The target is ferredoxin from Actinomycetes: MAWKVEIDPRQCIASGSCAAIAPDLFTVDGAHARPLKEHIEEDERALDAADLCPALAITVHDGEGGVIGPRP

The starting nanobody, numbered sequentially along its chain, was: EVQLVESGGGLVKPGGSLRLSCAASGFGNVISAEAWFRQAPGKEREFVSAILGHSTEYYVDSVKGRFTISRDNAKNSLYLQMNSLRAEDTAVYYCAAAANGHIIYGTSFYWGQGTLVTVSS

Here is the predicted structure of the unmutated complex.
């Protein structure tokens, strides 16, 4: 089951939390974080990164398009 | 009123240790994640460590093996034990919390006012 990861570049700050939490899923590219791949296998570290983003700029969707991160 | 108050900062020599504390109050909702960030002079605020749920901990690579995050649920307090301190650890350290599930407010990210850590010979 594949999840989709999105980062809102308008809100993103380069604090490094997502890359520290999941270095194989996220990178910091200059002033912004971005996902290394938009579609990933199910991985709770993506949800943890979304929860810990200070700008709340990370959104994770499940295989049916539902938002699962940040966790409700 | 939601508050995060850090303490425990100070001046220490390289190789030394400090323990930071963060007291949380005023949270009507369950805190979903707690973290430490730091900001050195002239730099952006950067992630240091986080704890989610009961047991999942994250650390930036530069502090792994030297810093330990922990939580005391009875005191509603977050801690950062910092060992083997280096000059590059000099920064204002901020406690942060993510909370969700509040009826009026969605997910929110809260900051303390910071505590200064200076590592210098």
């Amino acid at each position: 089951m594949a999840w989709k990861v999105e980062i809102d570049p308008r809100q993103c700050i380069a604090s490094g939390s997502c890359a520290a939490i999941a270095p194989d899923l996220f990178t910091v590219d200059g002033a912004h974080a971005r996902p290394l791949k938009e579609h990933i296998e199910e991985d709770e570290r993506a949800l943890d990164a979304a929860d810990l983003c200070p700008a709340l700029a990370i959104t994770v969707h499940d295989g049916e398009g539902g938002v699962i991160g940040p966790r409700p | 009123e939601v508050q995060l108050v850090e303490s425990g900062g100070g001046l220490v020599k390289p190789g030394g240790s400090l323990r930071l504390s963060c007291a949380a109050s005023g949270f009507g909702n369950v805190i979903s994640a707690e973290a430490w960030f730091r900001q050195a002079p002239g730099k952006e605020r950067e992630f240091v460590s986080a704890i989610l749920g009961h047991s999942t901990e994250y650390y930036v690579d530069s502090v792994k093996g030297r810093f330990t995050i922990s939580r005391d649920n009875a005191k509603n307090s977050l801690y950062l034990q910092m060992n083997s301190l280096r000059a590059e650890d000099t920064a204002v350290y901020y406690c942060a919390a993510a909370a969700n599930g509040h009826i009026i407010y969605g997910t929110s990210f809260y900051w303390g006012q910071g505590t200064l850590v200076t590592v210098s010979s």

Every structure and every change in binding described here was predicted by computer, and none was measured.

Round one made the mutation A33M in the binder's CDR1, where alanine rested against target L52. It was predicted to be tolerated, without benefit, so the starting design remained the current lead. Methionine also reached target D51, but contacts with target R45, C53 and P72 fell away while one with P70 appeared, perhaps an even trade.

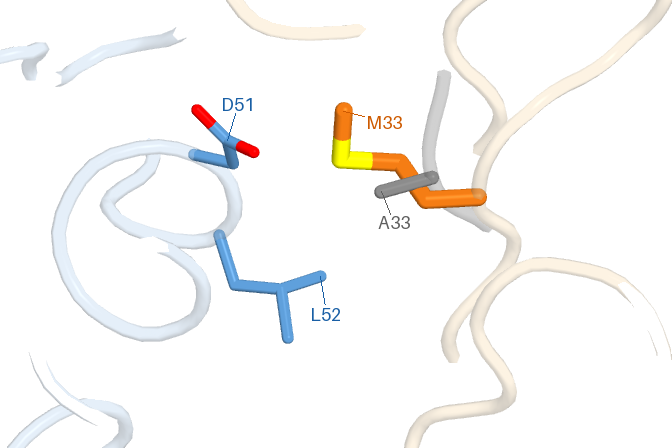
A33M beside target D51 and L52, with the old side chain gray, the new one orange and target residues blue. Here and below, any dashes link polar atoms that lie close in one sampled model; a bond that most other predictions lack is treated as absent in the text.

Round two tried T107V in CDR3, where threonine lay against target L56. Predicted affinity was essentially unchanged, and the mutation was dropped. Valine only grazed L56, so a more hydrophobic side chain of the same size apparently offered little.

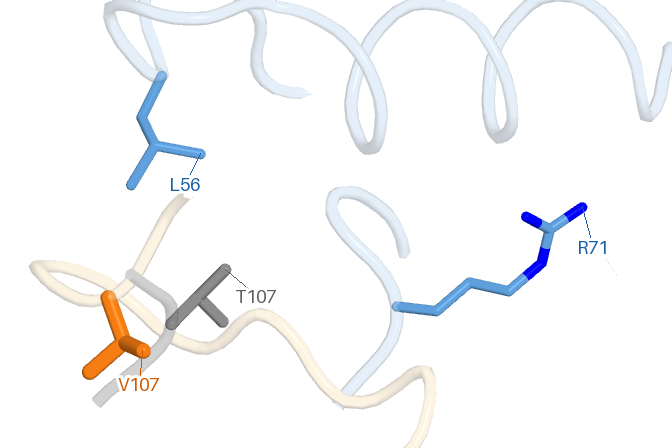
T107V with target L56 and R71.

Next came F109W, at a CDR3 phenylalanine covering target L52, C53 and P54. The calculation had no real preference, and the current lead stood. Tryptophan extended to target L56 and hydrogen-bonded to the C53 backbone, but contacts lost by binder A33 and Y58 may have offset this.

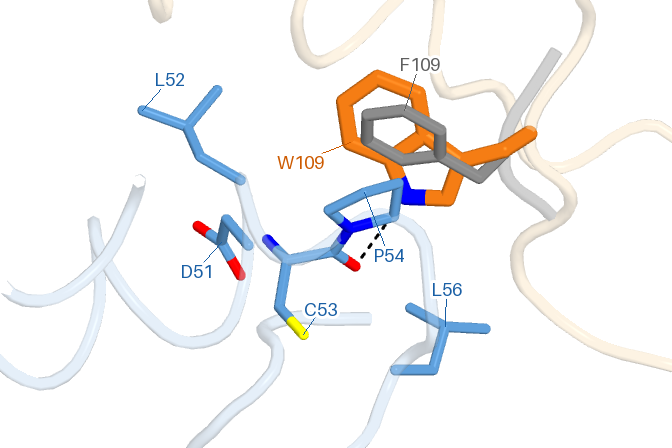
F109W among target L52, C53, P54 and L56.

Round four combined Y58H+Y59I+F109V. In CDR2, Y58 touched target I21, R45 and D48 and hydrogen-bonded to D48, while Y59 brushed target A20. F109 still covered target L52 through P54. The calculation disfavored the combination. The binder could not be placed reliably, so lost aromatic surface is only a possible explanation.

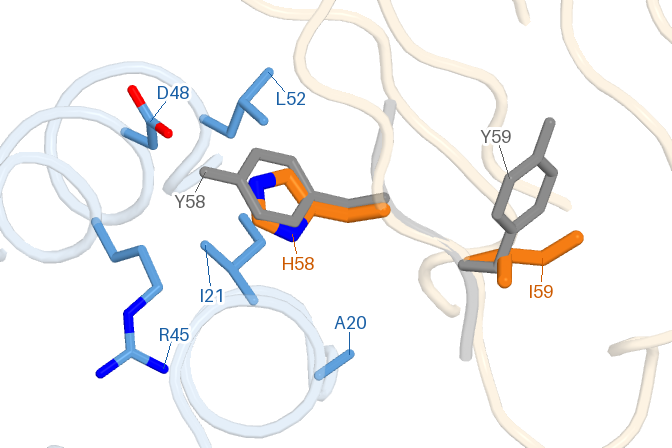
Y58H and Y59I near target A20, I21, R45 and D48.

Round five made A98R, at a CDR3 alanine that scarcely reached target D51. Predicted affinity was higher, and this became the current lead. Arginine lay against D51, formed a salt bridge with it and hydrogen-bonded to the backbone of target R71. Its length and positive charge probably let it engage an acid that alanine had left largely unused.

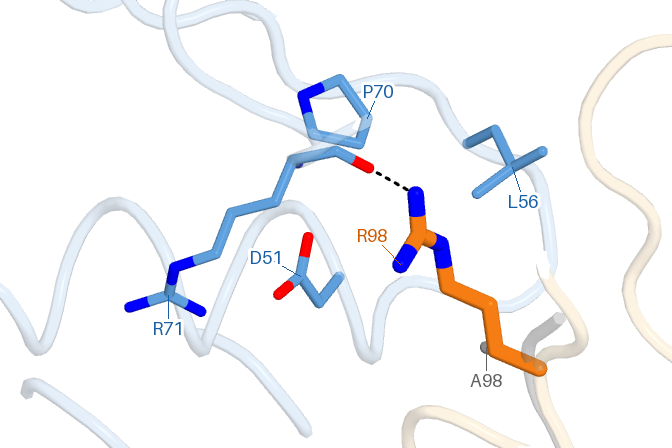
A98R with target D51 and R71.

Round six tried L52T+T107L+F109W. The binder's own L52, in CDR2, sat against target D48 and L52. T107 now just skimmed target L56, and F109 met target L52 and P54. The set was predicted to be tolerated, no more, and was not kept. L107 reached target P72 and tryptophan again bonded to the C53 backbone, but T52 nearly lost both its partners, possibly cancelling those gains.

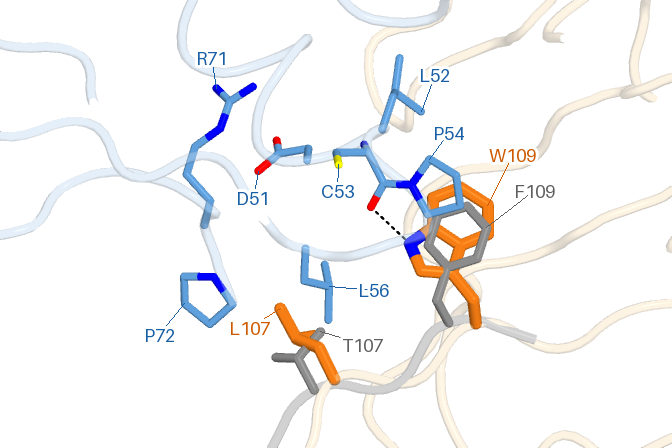
F109W and T107L with target C53, P54, L56 and P72.

Round seven revisited F109W alone, replacing the ring over target L52 and P54 with binder R98 now present. Predicted affinity hardly moved, and the current lead stayed. Tryptophan added target C53 and L56, while binder A33 slipped off target L52. Extra contacts, as we see here, need not improve a prediction.

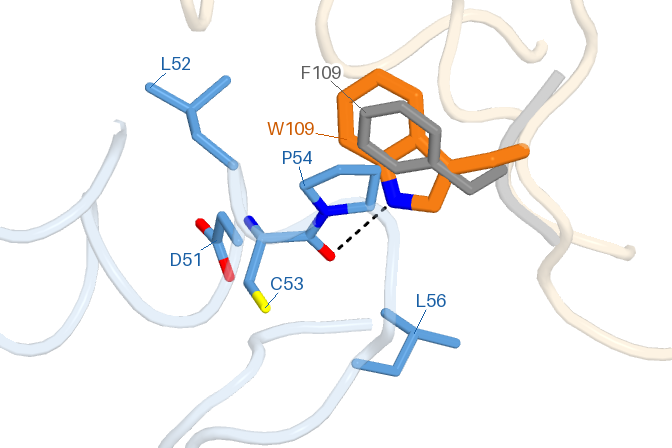
F109W beside target L52, C53, P54 and L56.

Round eight brought E57T+T107I+F109W. E57 in CDR2 had no consistent partner, T107 skimmed target L56, and F109 lay over target L52 and P54. The calculation favored this set, and all three mutations joined the current lead. I107 settled against L56, W109 made its familiar contacts, and R98 gained a hydrogen bond to the backbone of target D51. Since F109W alone had been neutral, at least one companion seemed necessary. Isoleucine may have fitted the hydrophobic patch better, and although T57 made no lasting contact, shedding a negative charge may have suited this acidic site.

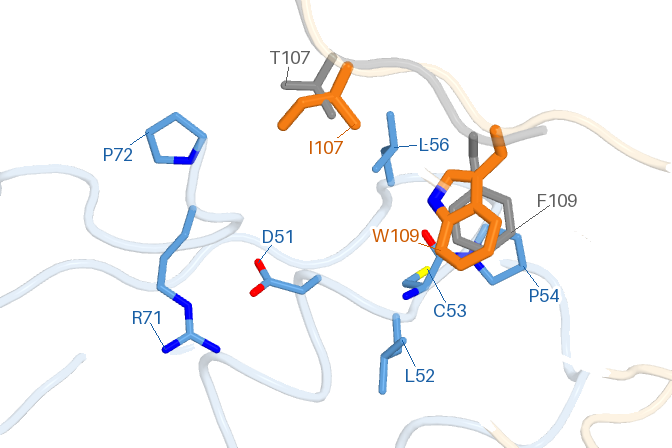
F109W and T107I with target D51, C53, P54 and L56.

Round nine tested L52H+Y58F+I107V. Binder L52 touched target D48 and L52, Y58 touched those and I21 while hydrogen-bonding to D48, and I107 leaned on target L56. Predicted affinity was lower. Histidine gained hydrogen bonds to target D48 and D51, but phenylalanine lacked the hydroxyl for tyrosine's bond, and valine drew back from L56. Those losses, or the cost of burying a polar histidine, may have outweighed the new bonds.

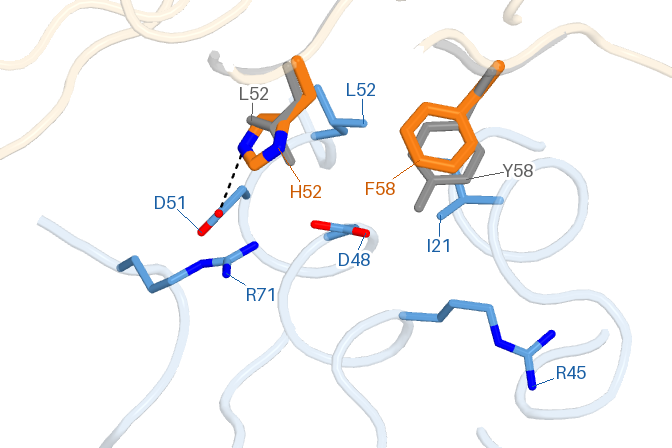
L52H and Y58F with target I21, D48, D51 and L52.

In round ten, L52I+Y58P+R98N changed the same CDR2 pair over target D48 and L52, along with the arginine holding target D51 and R71. This was predicted to be severely damaging. No dependable binding arrangement emerged, but asparagine cannot form a salt bridge, and proline removes the aromatic ring and might distort the backbone.

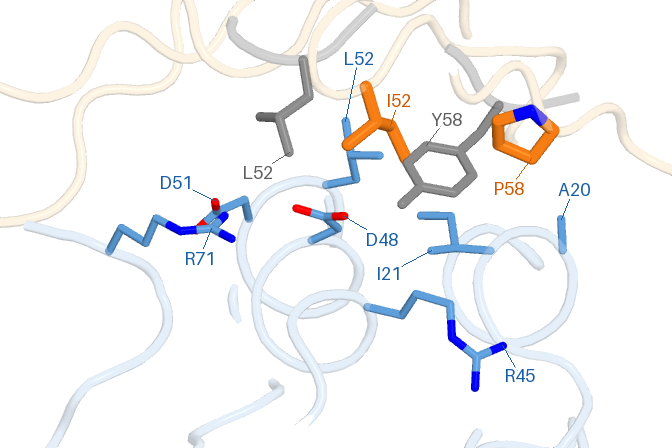
L52I and Y58P near target I21, D48 and L52.

Round eleven made A33D, where alanine by now only brushed target L52. The calculation strongly disfavored it. Aspartate found no stable partner, W109 lost its snug fit against target C53 and P54 despite a new bond to the D51 backbone, and Y58 lost target L52. A negative charge beside a leucine, with target acids nearby, probably unsettled the surrounding interface.

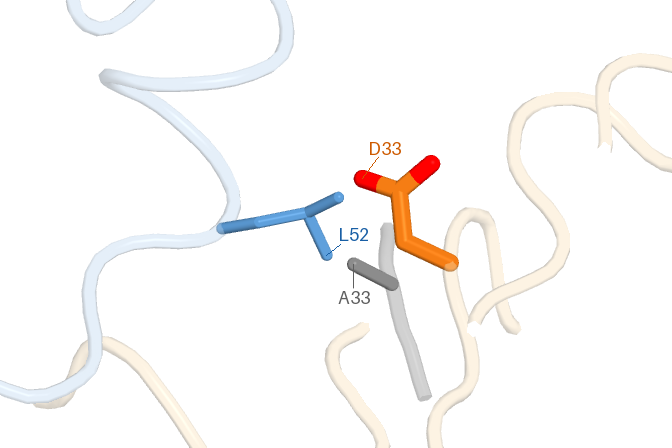
A33D beside target L52.

Round twelve combined A50V+L52F+R98Y. Binder A50 and L52 both met target L52, the latter also D48, while R98 held target D51 and R71. Predicted affinity was much lower, and the complex could not be modelled with confidence. Crowding in CDR2 and loss of the salt bridge were plausible causes that this round could not separate.

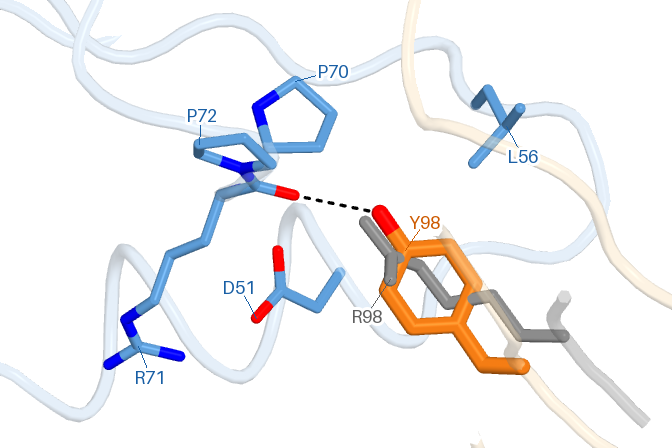
R98Y with target D51 and R71.

Round thirteen introduced E34L+N100T+Y105G, one mutation in CDR1 and two in CDR3, all at residues without a persistent target contact. The set was predicted to be advantageous and became the current lead. T100 rested against target P72, while L34 and G105 still had no regular partner. That contact may have helped, as might removing another acid or altering the loop's shape, but the contacts could not tell us which mutation mattered.

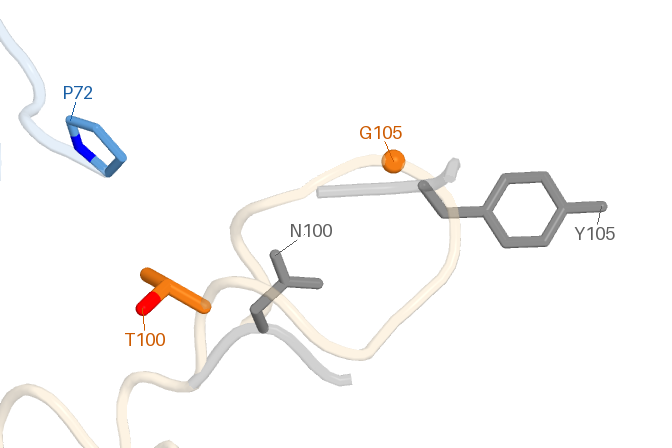
N100T and Y105G with target P72.

Round fourteen tried Y58E+Y59F+R98K. Y58 spanned target I21, D48 and L52, Y59 grazed target A20, and R98 bonded to target D51 and R71. The trio was heavily disfavored by the calculation. Lysine kept the salt bridge and the R71 bond, though not the bond to the D51 backbone, and F59 still grazed A20. Glutamate replaced a hydrogen bond to D48 with a nearby like charge, making repulsion a likely contributor.

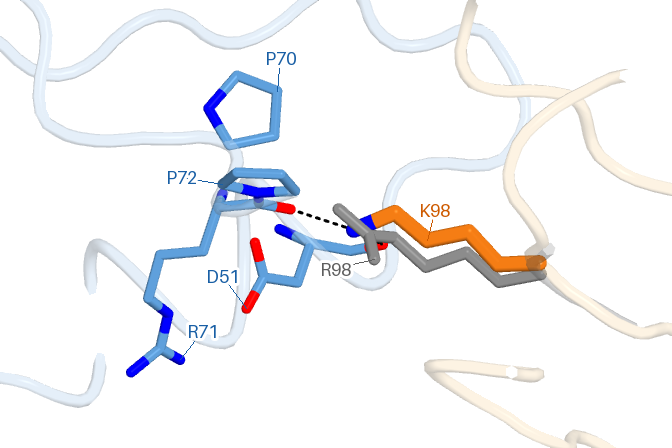
R98K beside target D51 and R71.

Round fifteen made Y58N+Y59V+I107V, changing those same tyrosines and the isoleucine that now touched target L56 and P70. Predicted affinity was far lower. N58 retained only target I21, V59 remained at the edge of A20, and V107 lost P70. The smaller side chains probably left too much surface uncovered, even with binder V60 now meeting target A20.

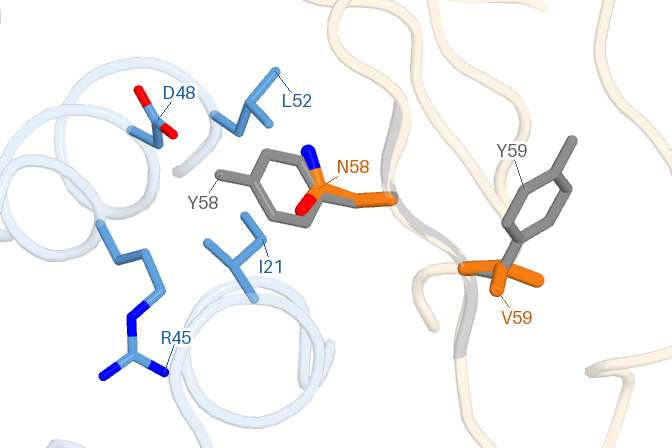
Y58N and Y59V near target I21, D48 and L52.

Round sixteen isolated Y58N, at the tyrosine spanning target I21, D48 and L52. It was predicted to be damaging, though less so than the preceding trio. Asparagine again kept only I21, apparently too short to cover target L52 or bond to D48. The comparison suggested that Y59V, I107V or both had added to the earlier loss.

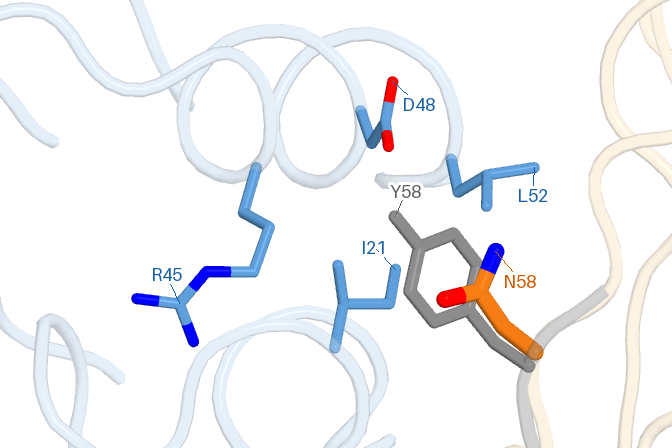
Y58N with target I21, D48 and L52.

The best design overall was therefore the one from round thirteen, carrying E34L+E57T+A98R+N100T+Y105G+T107I+F109W. Its predicted affinity was far higher than the starting design's, and its interface was modelled with moderate confidence.

Its sequence was: EVQLVESGGGLVKPGGSLRLSCAASGFGNVISALAWFRQAPGKEREFVSAILGHSTTYYVDSVKGRFTISRDNAKNSLYLQMNSLRAEDTAVYYCAARATGHIIGGISWYWGQGTLVTVSS

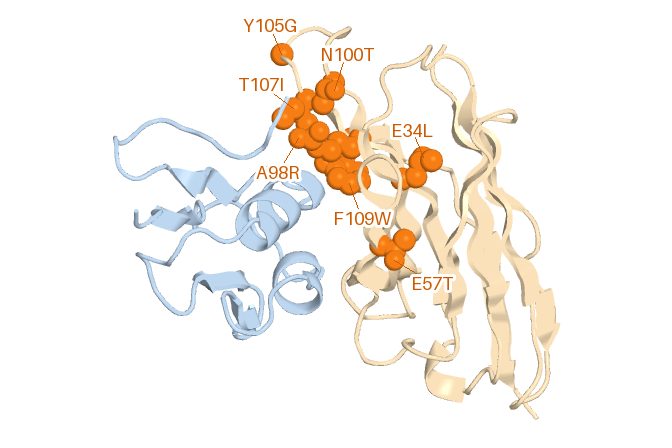
The whole final complex, with the target pale blue, the binder pale orange and side chains that differ from the start as orange spheres.

So what does this ferredoxin want from a binder? The predictions favored arginine at binder position 98, pairing with target D51, and tyrosine at 58, offering a ring to target I21 and L52 and a hydroxyl to D48. Single mutations supported both choices.

Around them, the modelled interface was largely hydrophobic. Binder A50 and L52 met target L52, framework F37 and W111 met target P54, and framework F47 lay against target S17 and A20 while bonding backbone to backbone with S15. Isoleucine at 107 against target L56, tryptophan at 109 across target L52 to P54, and threonine at 100 beside target P72 were favored only within combinations, as was removing the binder's acids at 34 and 57.

The predictions argued against an acid at binder position 33, and probably at 58, and against shortening Y58. Every combination that replaced R98 was also disfavored.